User: These are the two sequences I'm working from.
Target, a thiol-disulfide oxidoreductase from a Halobacteriovoraceae bacterium: MKKGKILYDSYCKVCNLEIEHYKKIDENNFFEYVDIMGEGFEAKAYNLKTEQVHKYFHVINNENQILIGVDAFAYIWNQLDTFPILQRMYHNKIGNLILNLGYKFFVRFRKYLPRKKCDDNYCNI
Starting nanobody: QVQLVESGGGLVQAEGSLRLSCLVSGDLFSIGHIGWYRQAPGKQREFVARIRFLGANLYADSVRGRFTISKDNSKKTLYLQMGSLQPEDTAVYYCRLISFGDYWGQGTQVTVSS

Computed backbone of the complex, before any changes:
Amino acid sequence: MKKGKILYDSYCKVCNLEIEHYKKIDENNFFEYVDIMGEGFEAKAYNLKTEQVHKYFHVINNENQILIGVDAFAYIWNQLDTFPILQRMYHNKIGNLILNLGYKFFVRFRKYLPRKKCDDNYCNI
Amino acid sequence: QVQLVESGGGLVQAEGSLRLSCLVSGDLFSIGHIGWYRQAPGKQREFVARIRFLGANLYADSVRGRFTISKDNSKKTLYLQMGSLQPEDTAVYYCRLISFGDYWGQGTQVTVSS
Repeated sequence: MKKGKILYDSYCKVCNLEIEHYKKIDENNFFEYVDIMGEGFEAKAYNLKTEQVHKYFHVINNENQILIGVDAFAYIWNQLDTFPILQRMYHNKIGNLILNLGYKFFVRFRKYLPRKKCDDNYCNI
Repeated sequence: QVQLVESGGGLVQAEGSLRLSCLVSGDLFSIGHIGWYRQAPGKQREFVARIRFLGANLYADSVRGRFTISKDNSKKTLYLQMGSLQPEDTAVYYCRLISFGDYWGQGTQVTVSS
């Protein structure tokens, strides 16, 4: 059975809270959760460049299409039926613009968010 | 704080029916993901059904067509109508609410005699 794939950054503490929420409500295991910081991860296996998977959030749907940023989040929200207000915003032209601007802001400033530190090889907390 | 209290379990013969209730205290009932899970003896806890916000309610394949989940927002109560019960449905049934936290009830025993 073809699963959707969520490519996520386990070193981003805020991102992990969101991913853990998705895992809890994904009772029928619609998604595979792929850690881009995990040992053995290769972006080229998904027809992506390493720099892009670290810059933008990616989801591969069950038809093997690549979704990025807000489109990726909206796909998850719809499949898992979570964050209904954000789902409604996504489908509204003004709401969609606000979501995309907010995501661009997040991407620009996420370096100031808590990350896992590397005391023992790779990471900080 | 949020408390979940299940009721309505008991002993029933195969092909019988039961209705489970879960009373939720607190304000999270309307905004949380609320559903039913079960744990049979010697097995891991498994998903049964969940109320969805926008779509049709979600069911595990093993119960689809036999069980119906519903809720009453005014009573802050989640229901599970279980029909065509089989011995394999014997388990402790749990109500779960996922919001900012992950809350479980104490469980109610359902036993289906062969």
Where does the nanobody sit, and what holds it there?

Expert: Residue numbers simply count along each chain as shown. On the target, the site combines helix residues such as Leu17, Glu18, His21, Lys24, Ile25, Asn78 and Leu80 with loop residues Glu27, Asn28, Asp81, Thr82 and Phe83. Two acids stand out, Glu27 and Asp81. In the binder, CDR2 does much of the work: Arg50 forms a salt bridge with Glu27, Arg52 forms one with Asp81, and Phe53 and Leu54 lie against Asp81, Pro84 and Gln87. His33 in CDR1 meets Ile25 and Thr82, and Ile98 in CDR3 meets Lys24 and Ile25. Both the structures and the binding changes discussed here are computed by a model, not measured in a laboratory.

User: Ala56 is in CDR2 but has no steady contact with the target. What does A56E do to the starting design?

Expert: This change is computed to be neutral, so the starting design remains the template. Glu56 finds no steady target contact either. A charge that meets nothing probably has little to offer or to spoil.

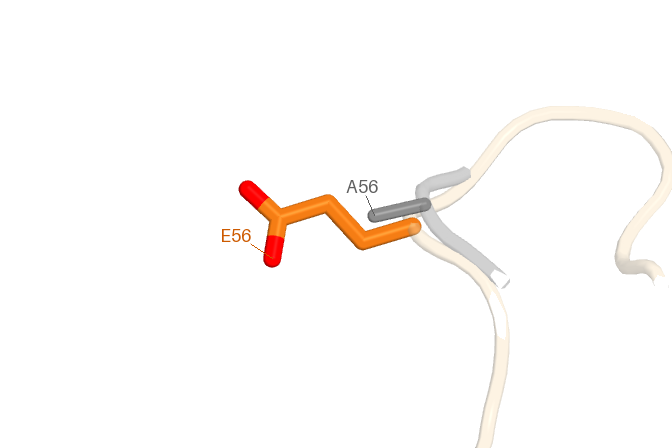
A56E in close-up, with the old side chain in gray and the new one in orange; no target residue (blue) is close enough to be drawn. Each close-up shows one of several predicted models, with close polar atoms joined by dashes; some don't hold up in repeat predictions, and the text doesn't count them.

User: His33 in CDR1 touches Ile25 and Thr82 and hydrogen-bonds to Thr82. What about H33R?

Expert: H33R is predicted to diminish binding, and the template stays as it is. The model cannot place Arg33 reliably, so the histidine's contacts can no longer be counted on. Arginine is larger as well as more strongly charged, and it may simply not fit where histidine does.

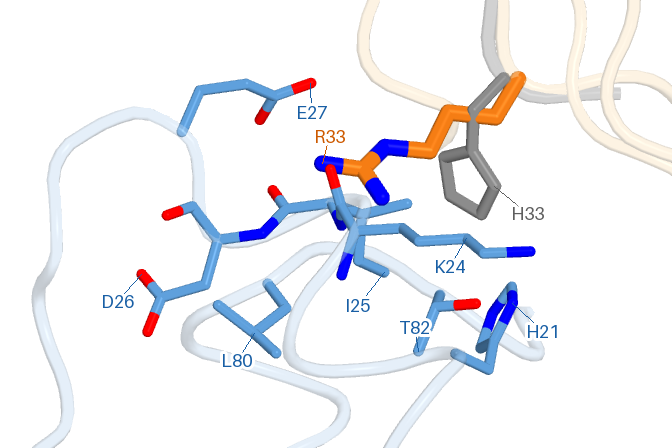
H33R laid onto the earlier design's pose, near target residues His21, Ile25, Glu27, Leu80 and Thr82.

User: Phe53 in CDR2 rests on Asp81 and Pro84, and its backbone hydrogen-bonds to Asp81. Would F53L keep that?

Expert: It is expected to reduce affinity, so Phe53 is retained. Leucine is still nonpolar, but it lacks the aromatic ring, and its position is not predicted with confidence. The flat ring may be what suits the surface around Pro84.

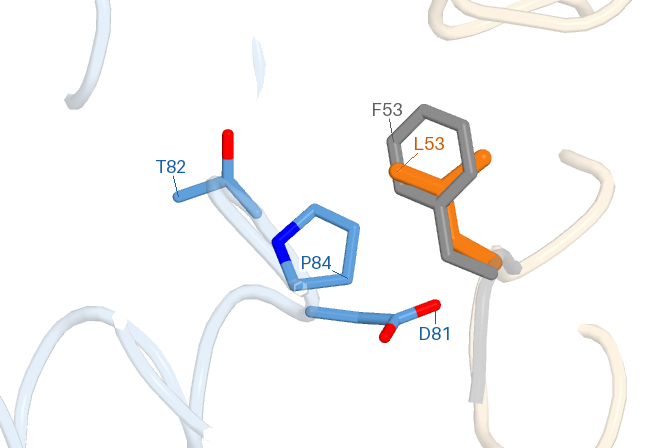
F53L in close-up, with target residues Asp81, Thr82 and Pro84.

User: Arg52, also in CDR2, has a salt bridge with Asp81, and its side chain hydrogen-bonds to the backbone of Asn78. What happens with R52G?

Expert: R52G is computed to be favorable, and the design carrying it becomes the new template. Gly52 has only a faint contact with Asp81, so the salt bridge and the Asn78 bond are both gone. Elsewhere, the backbone of Gly55 gains a hydrogen bond to Asp81, and Arg50 now lies against Ile25 rather than Glu27. These shifts may compensate, but the contacts alone do not fully explain the gain.

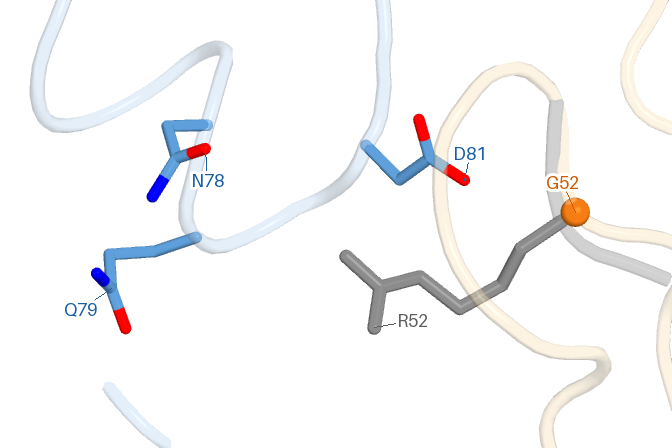
R52G in close-up, with target residues Asn78, Gln79 and Asp81.

User: Leu58, near the end of CDR2, lies against Glu27. How does L58Y fare on the new template?

Expert: It is predicted to diminish binding strongly, so Leu58 stays. Tyr58 has no dependable predicted position, and the leucine's contact with Glu27 is no longer assured. Tyrosine is bulkier and carries a polar hydroxyl, whereas this spot seems to suit a compact, nonpolar side chain.

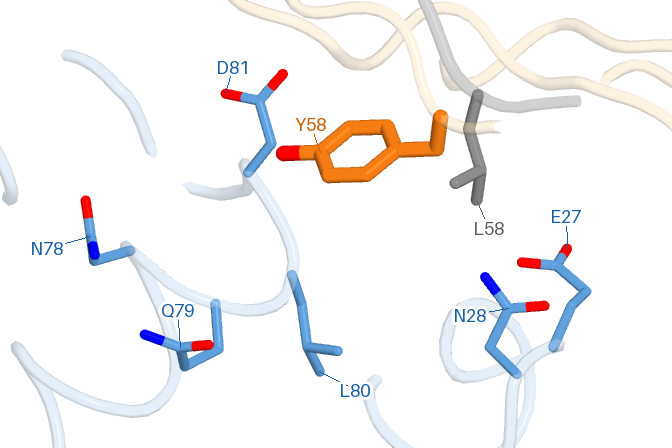
L58Y in close-up, with target residues including Glu27, Asn28, Leu80 and Asp81.

User: Back to His33, which still meets Ile25 and Thr82. Could an aromatic replacement, H33W, work?

Expert: H33W is expected to reduce affinity by a large margin, and the template is unchanged. Trp33 cannot be placed with confidence, leaving the histidine's hydrogen bond to Thr82 without a clear substitute. Like arginine, tryptophan is larger than histidine, so limited room would be consistent with both results.

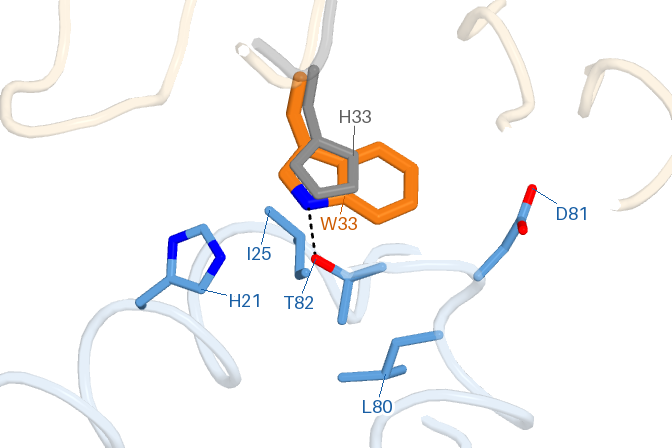
H33W in close-up, with target residues His21, Ile25, Leu80, Asp81 and Thr82.

User: Phe53 sits beside an acid, Asp81. Does F53R take advantage of that?

Expert: No; the change is computed to be highly unfavorable, and Phe53 remains. Arg53 could in principle attract Asp81, but the model settles on no reliable position for it. As with leucine, the aromatic ring is lost, and the added charge does not appear to make up for it.

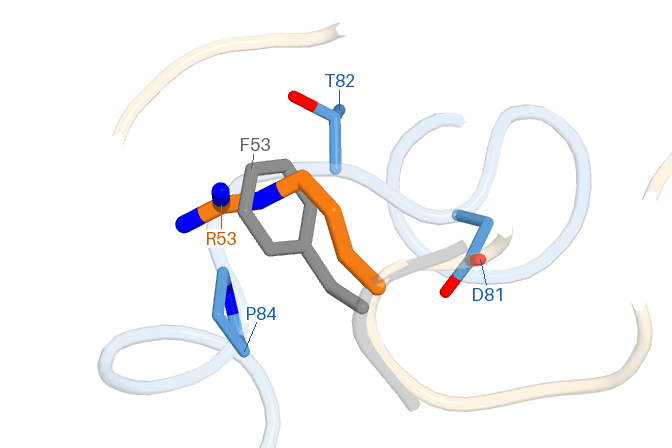
F53R in close-up, with target residues Asp81, Thr82 and Pro84.

User: In the template, Arg50 has its salt bridge with Glu27, touches Ile25 and hydrogen-bonds to that residue's backbone. Is R50K a safe swap?

Expert: R50K is predicted to diminish binding greatly, so the arginine is kept. Lysine has the same positive charge, yet Lys50 has no trustworthy predicted placement. Arginine's larger head group can form more hydrogen bonds, which may be why it can serve Glu27 and Ile25 together.

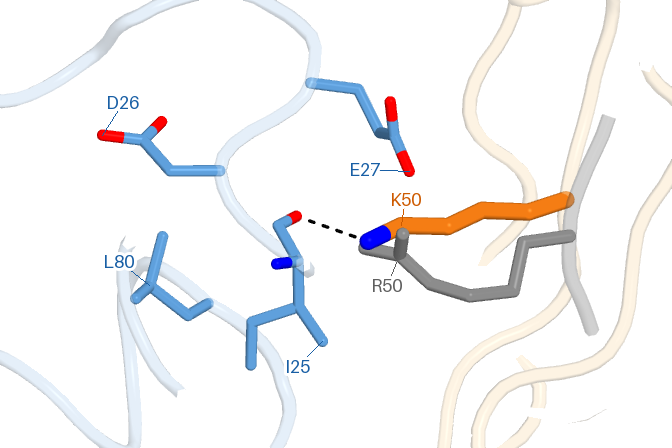
R50K in close-up, with target residues Ile25, Asp26, Glu27 and Leu80.

User: Position 56 again, where alanine has no steady contact. What does A56P do?

Expert: A56P is expected to enhance affinity, and it joins the template. Pro56 makes only slight contact with Asp81, so direct contact hardly accounts for the gain. Proline stiffens a backbone, and a steadier CDR2 is one possible reason.

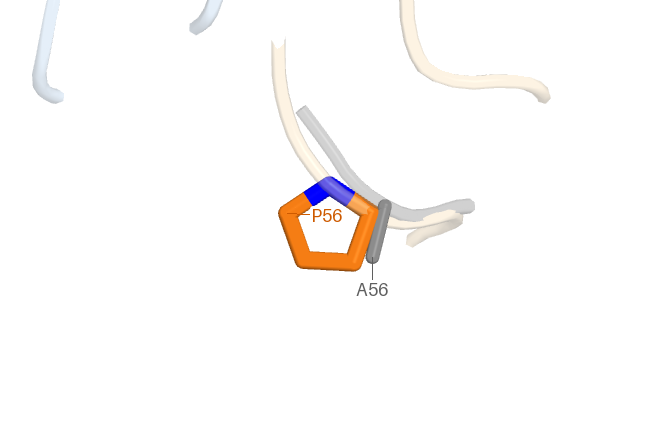
A56P in close-up; no target residue is close enough to be drawn.

User: Gly52 now barely reaches Asp81. Would a positive charge there, G52K, help?

Expert: It is computed to be strongly unfavorable, so Gly52 stays. Lys52 has no well-defined predicted position, despite the nearby acid. Together with the gain from removing Arg52, this suggests that positive charge is not what position 52 needs, though the contacts do not show why.

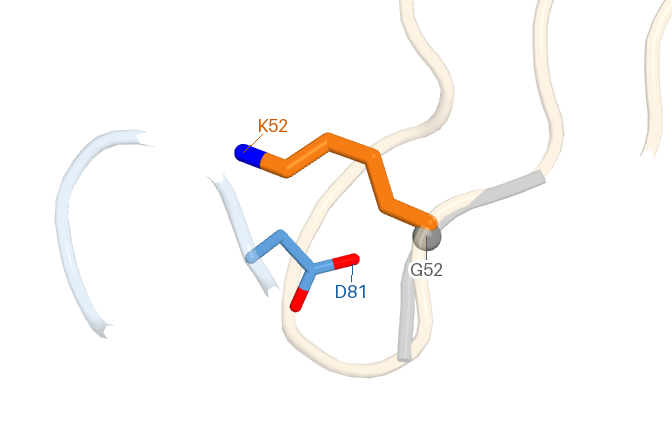
G52K in close-up, with target residue Asp81.

User: Arg96 in CDR3 lightly touches Lys24 and Glu27. What about R96F?

Expert: R96F is predicted to diminish binding, and the template is not altered. Phe96 keeps only a light touch on Glu27. Around it, Tyr37 loses its hydrogen bond to Glu27, and Leu58 loses its contact with the same residue. New contacts form with Asn28 and the backbone of Leu80, but they do not seem to compensate. Phenylalanine also gives up a positive charge close to an acid, a likely part of the cost.

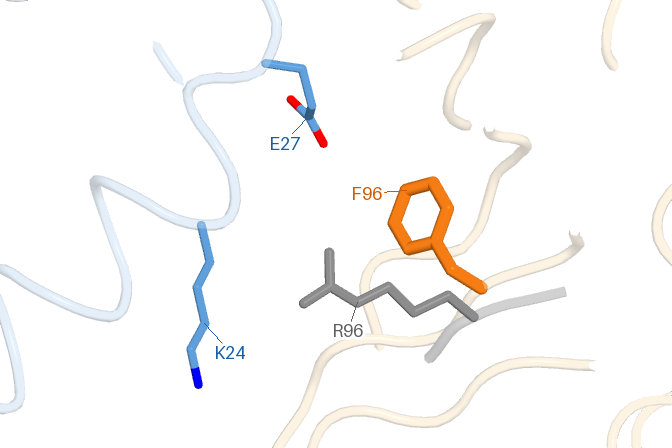
R96F in close-up, with target residues Lys24 and Glu27.

User: Leu58 lies against Glu27. What if it becomes an acid itself, as in L58E?

Expert: The change is expected to reduce affinity severely, so leucine is retained. Glu58 has only a weak contact with Asn28, and Arg50 loses its salt bridge with Glu27. Arg96 gains a salt bridge with Glu27, but that does not rescue the design. A second negative charge close to Glu27 is probably repelled.

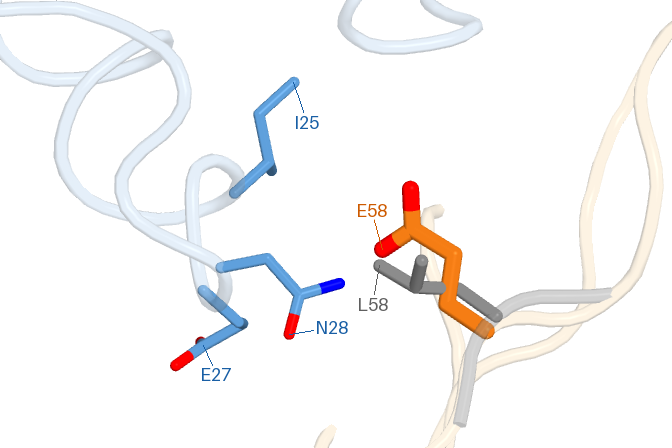
L58E in close-up, with target residues Ile25, Glu27 and Asn28.

User: Pro56 only grazes Asp81. Does P56T matter?

Expert: It matters a great deal: P56T is computed to be highly unfavorable, and the proline is kept. Thr56 has no position the model is sure of. So little contact is at stake that it cannot explain the size of the drop; the loss of proline's rigidity might.

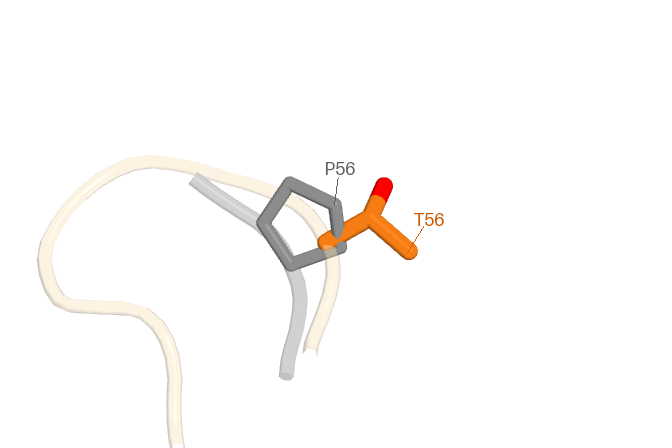
P56T in close-up; no target residue is close enough to be drawn.

User: Gly55 reaches Asp81 through a backbone hydrogen bond. What does a side chain add in G55Q?

Expert: G55Q is predicted to boost binding, and it is carried forward in the template. Gln55 keeps the backbone bond to Asp81 and also lies against that residue, while its side chain hydrogen-bonds to the backbone of Asn78. An uncharged polar side chain seems well matched to these partners.

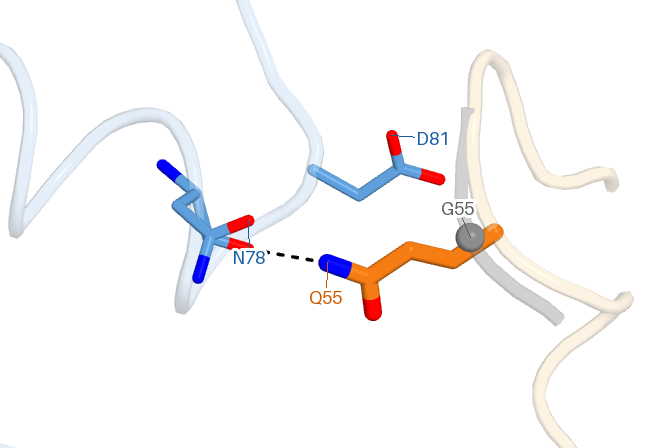
G55Q in close-up, with target residues Asn78 and Asp81.

User: With Gln55 in place, can position 52 take a nonpolar side chain, as in G52M?

Expert: G52M is computed to make essentially no difference, so the template keeps glycine. Met52 does rest against Asp81, where glycine hardly touches it. A nonpolar chain gains little from a charged partner, which may be why the extra contact brings no benefit.

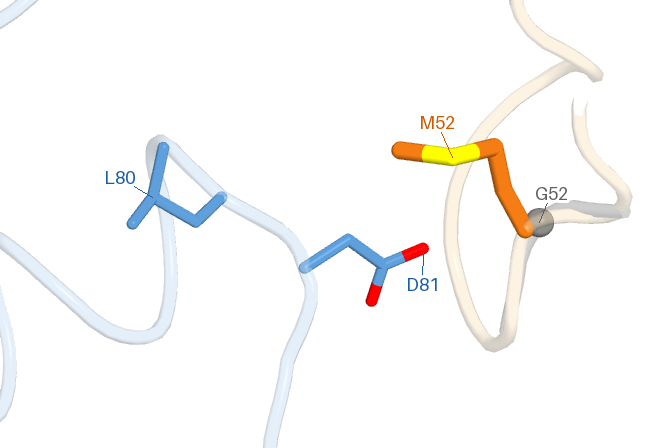
G52M in close-up, with target residues Leu80 and Asp81.

User: Leu58 has Glu27 and Asn28 close by. Could L58N bond with them?

Expert: It does, yet L58N is expected to reduce affinity, and Leu58 remains. Asn58 hydrogen-bonds to both Glu27 and Asn28, but Tyr37 loses its hydrogen bond and its packing with Glu27, and Arg50 no longer lies against Ile25. Tyrosine, glutamate and asparagine are all more polar than leucine, and none matches it here.

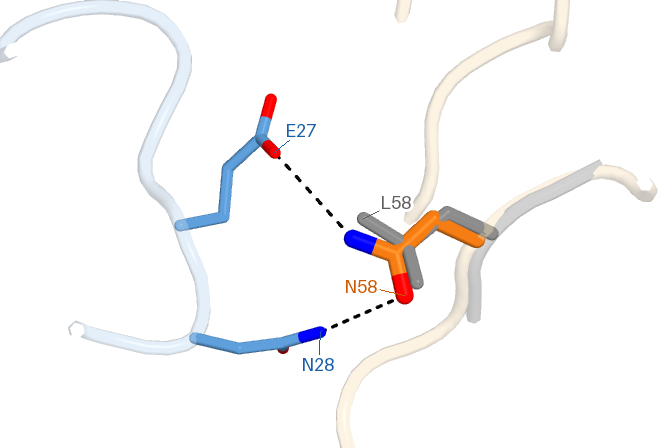
L58N in close-up, with target residues Glu27 and Asn28.

User: Ser99 in CDR3 has a slight contact with His21. What does S99F do?

Expert: S99F is predicted to enhance affinity, and it enters the template. Phe99 itself only skims His21 and Phe83. The larger shift is next door: Phe100 now lies against Leu17 and Glu18, and its backbone hydrogen-bonds to His21. The added aromatic bulk may help CDR3 settle on this nonpolar patch.

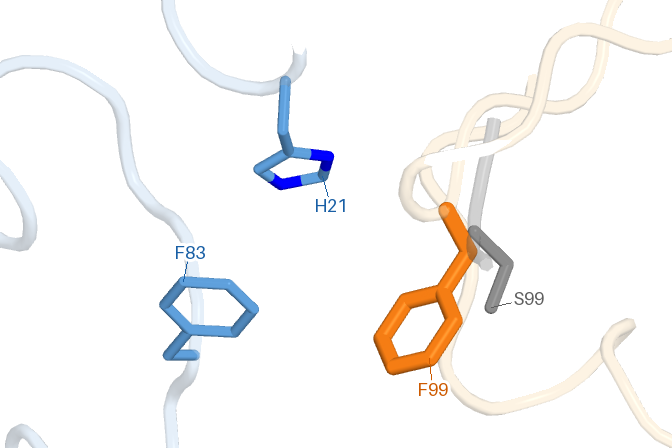
S99F in close-up, with target residues His21 and Phe83.

User: Phe100 now touches Leu17, Glu18, His21 and Phe83, with backbone hydrogen bonds to His21 and Lys24. What if it is replaced, as in F100D?

Expert: F100D is computed to be unfavorable, so Phe100 stays. Asp100 has no steady contact with the target, and Asp102 loses its contact with Lys24. A small, charged side chain cannot replace an aromatic one beside Leu17 and Phe83, and Glu18 would probably repel it.

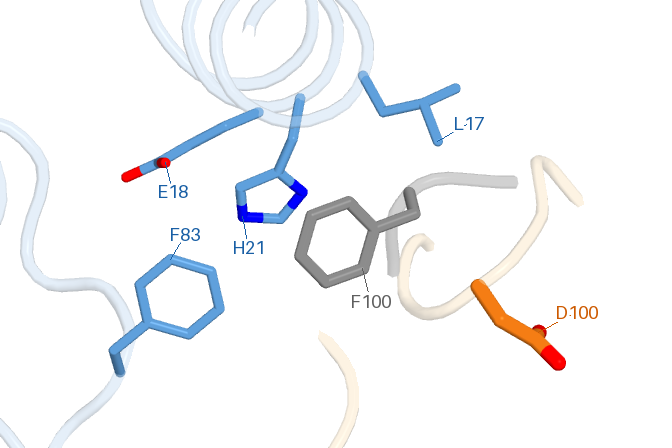
F100D in close-up, with target residues Leu17, Glu18, His21 and Phe83.

User: Which design ends up as the best, and what does this target want from a binder?

Expert: The best is the last template, which carries R52G, A56P, G55Q and S99F and is predicted to bind far better than the starting design.
Final nanobody: QVQLVESGGGLVQAEGSLRLSCLVSGDLFSIGHIGWYRQAPGKQREFVARIGFLQPNLYADSVRGRFTISKDNSKKTLYLQMGSLQPEDTAVYYCRLIFFGDYWGQGTQVTVSS

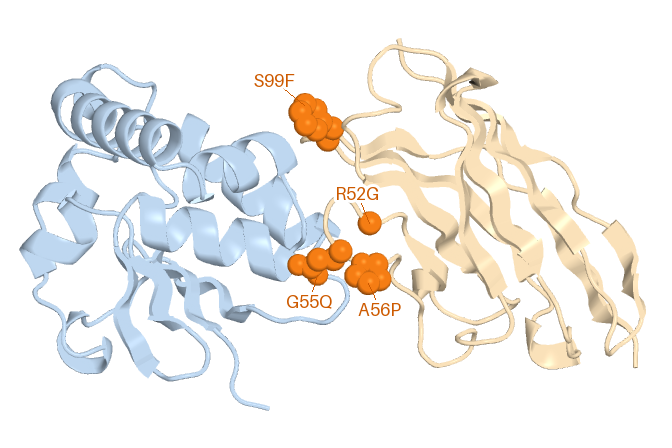
The whole final complex, with the target in pale blue, the binder in pale orange and the changed side chains as orange spheres.

The predictions favor arginine at position 50, facing Glu27 and Ile25; lysine's charge alone does not suffice. Position 58 favors leucine, as the bulkier or more polar replacements all lose. Position 33 favors histidine over two larger side chains, and position 53 favors phenylalanine over both leucine and arginine.

Near Asp81, adding positive charge is not a dependable rule. At position 52, glycine improves on arginine, methionine merely equals glycine, and lysine is much worse. Glutamine at 55 does better by reaching both Asp81 and the backbone of Asn78. Proline is favored at 56, although its contacts do not explain why.

In CDR3, the predictions favor aromatic side chains at 99 and 100, close to Leu17, His21 and Phe83, and speak against an acid at 100. Arginine is preferred to phenylalanine at 96, near Glu27. Whether any of these designs really binds remains unknown until it is tested.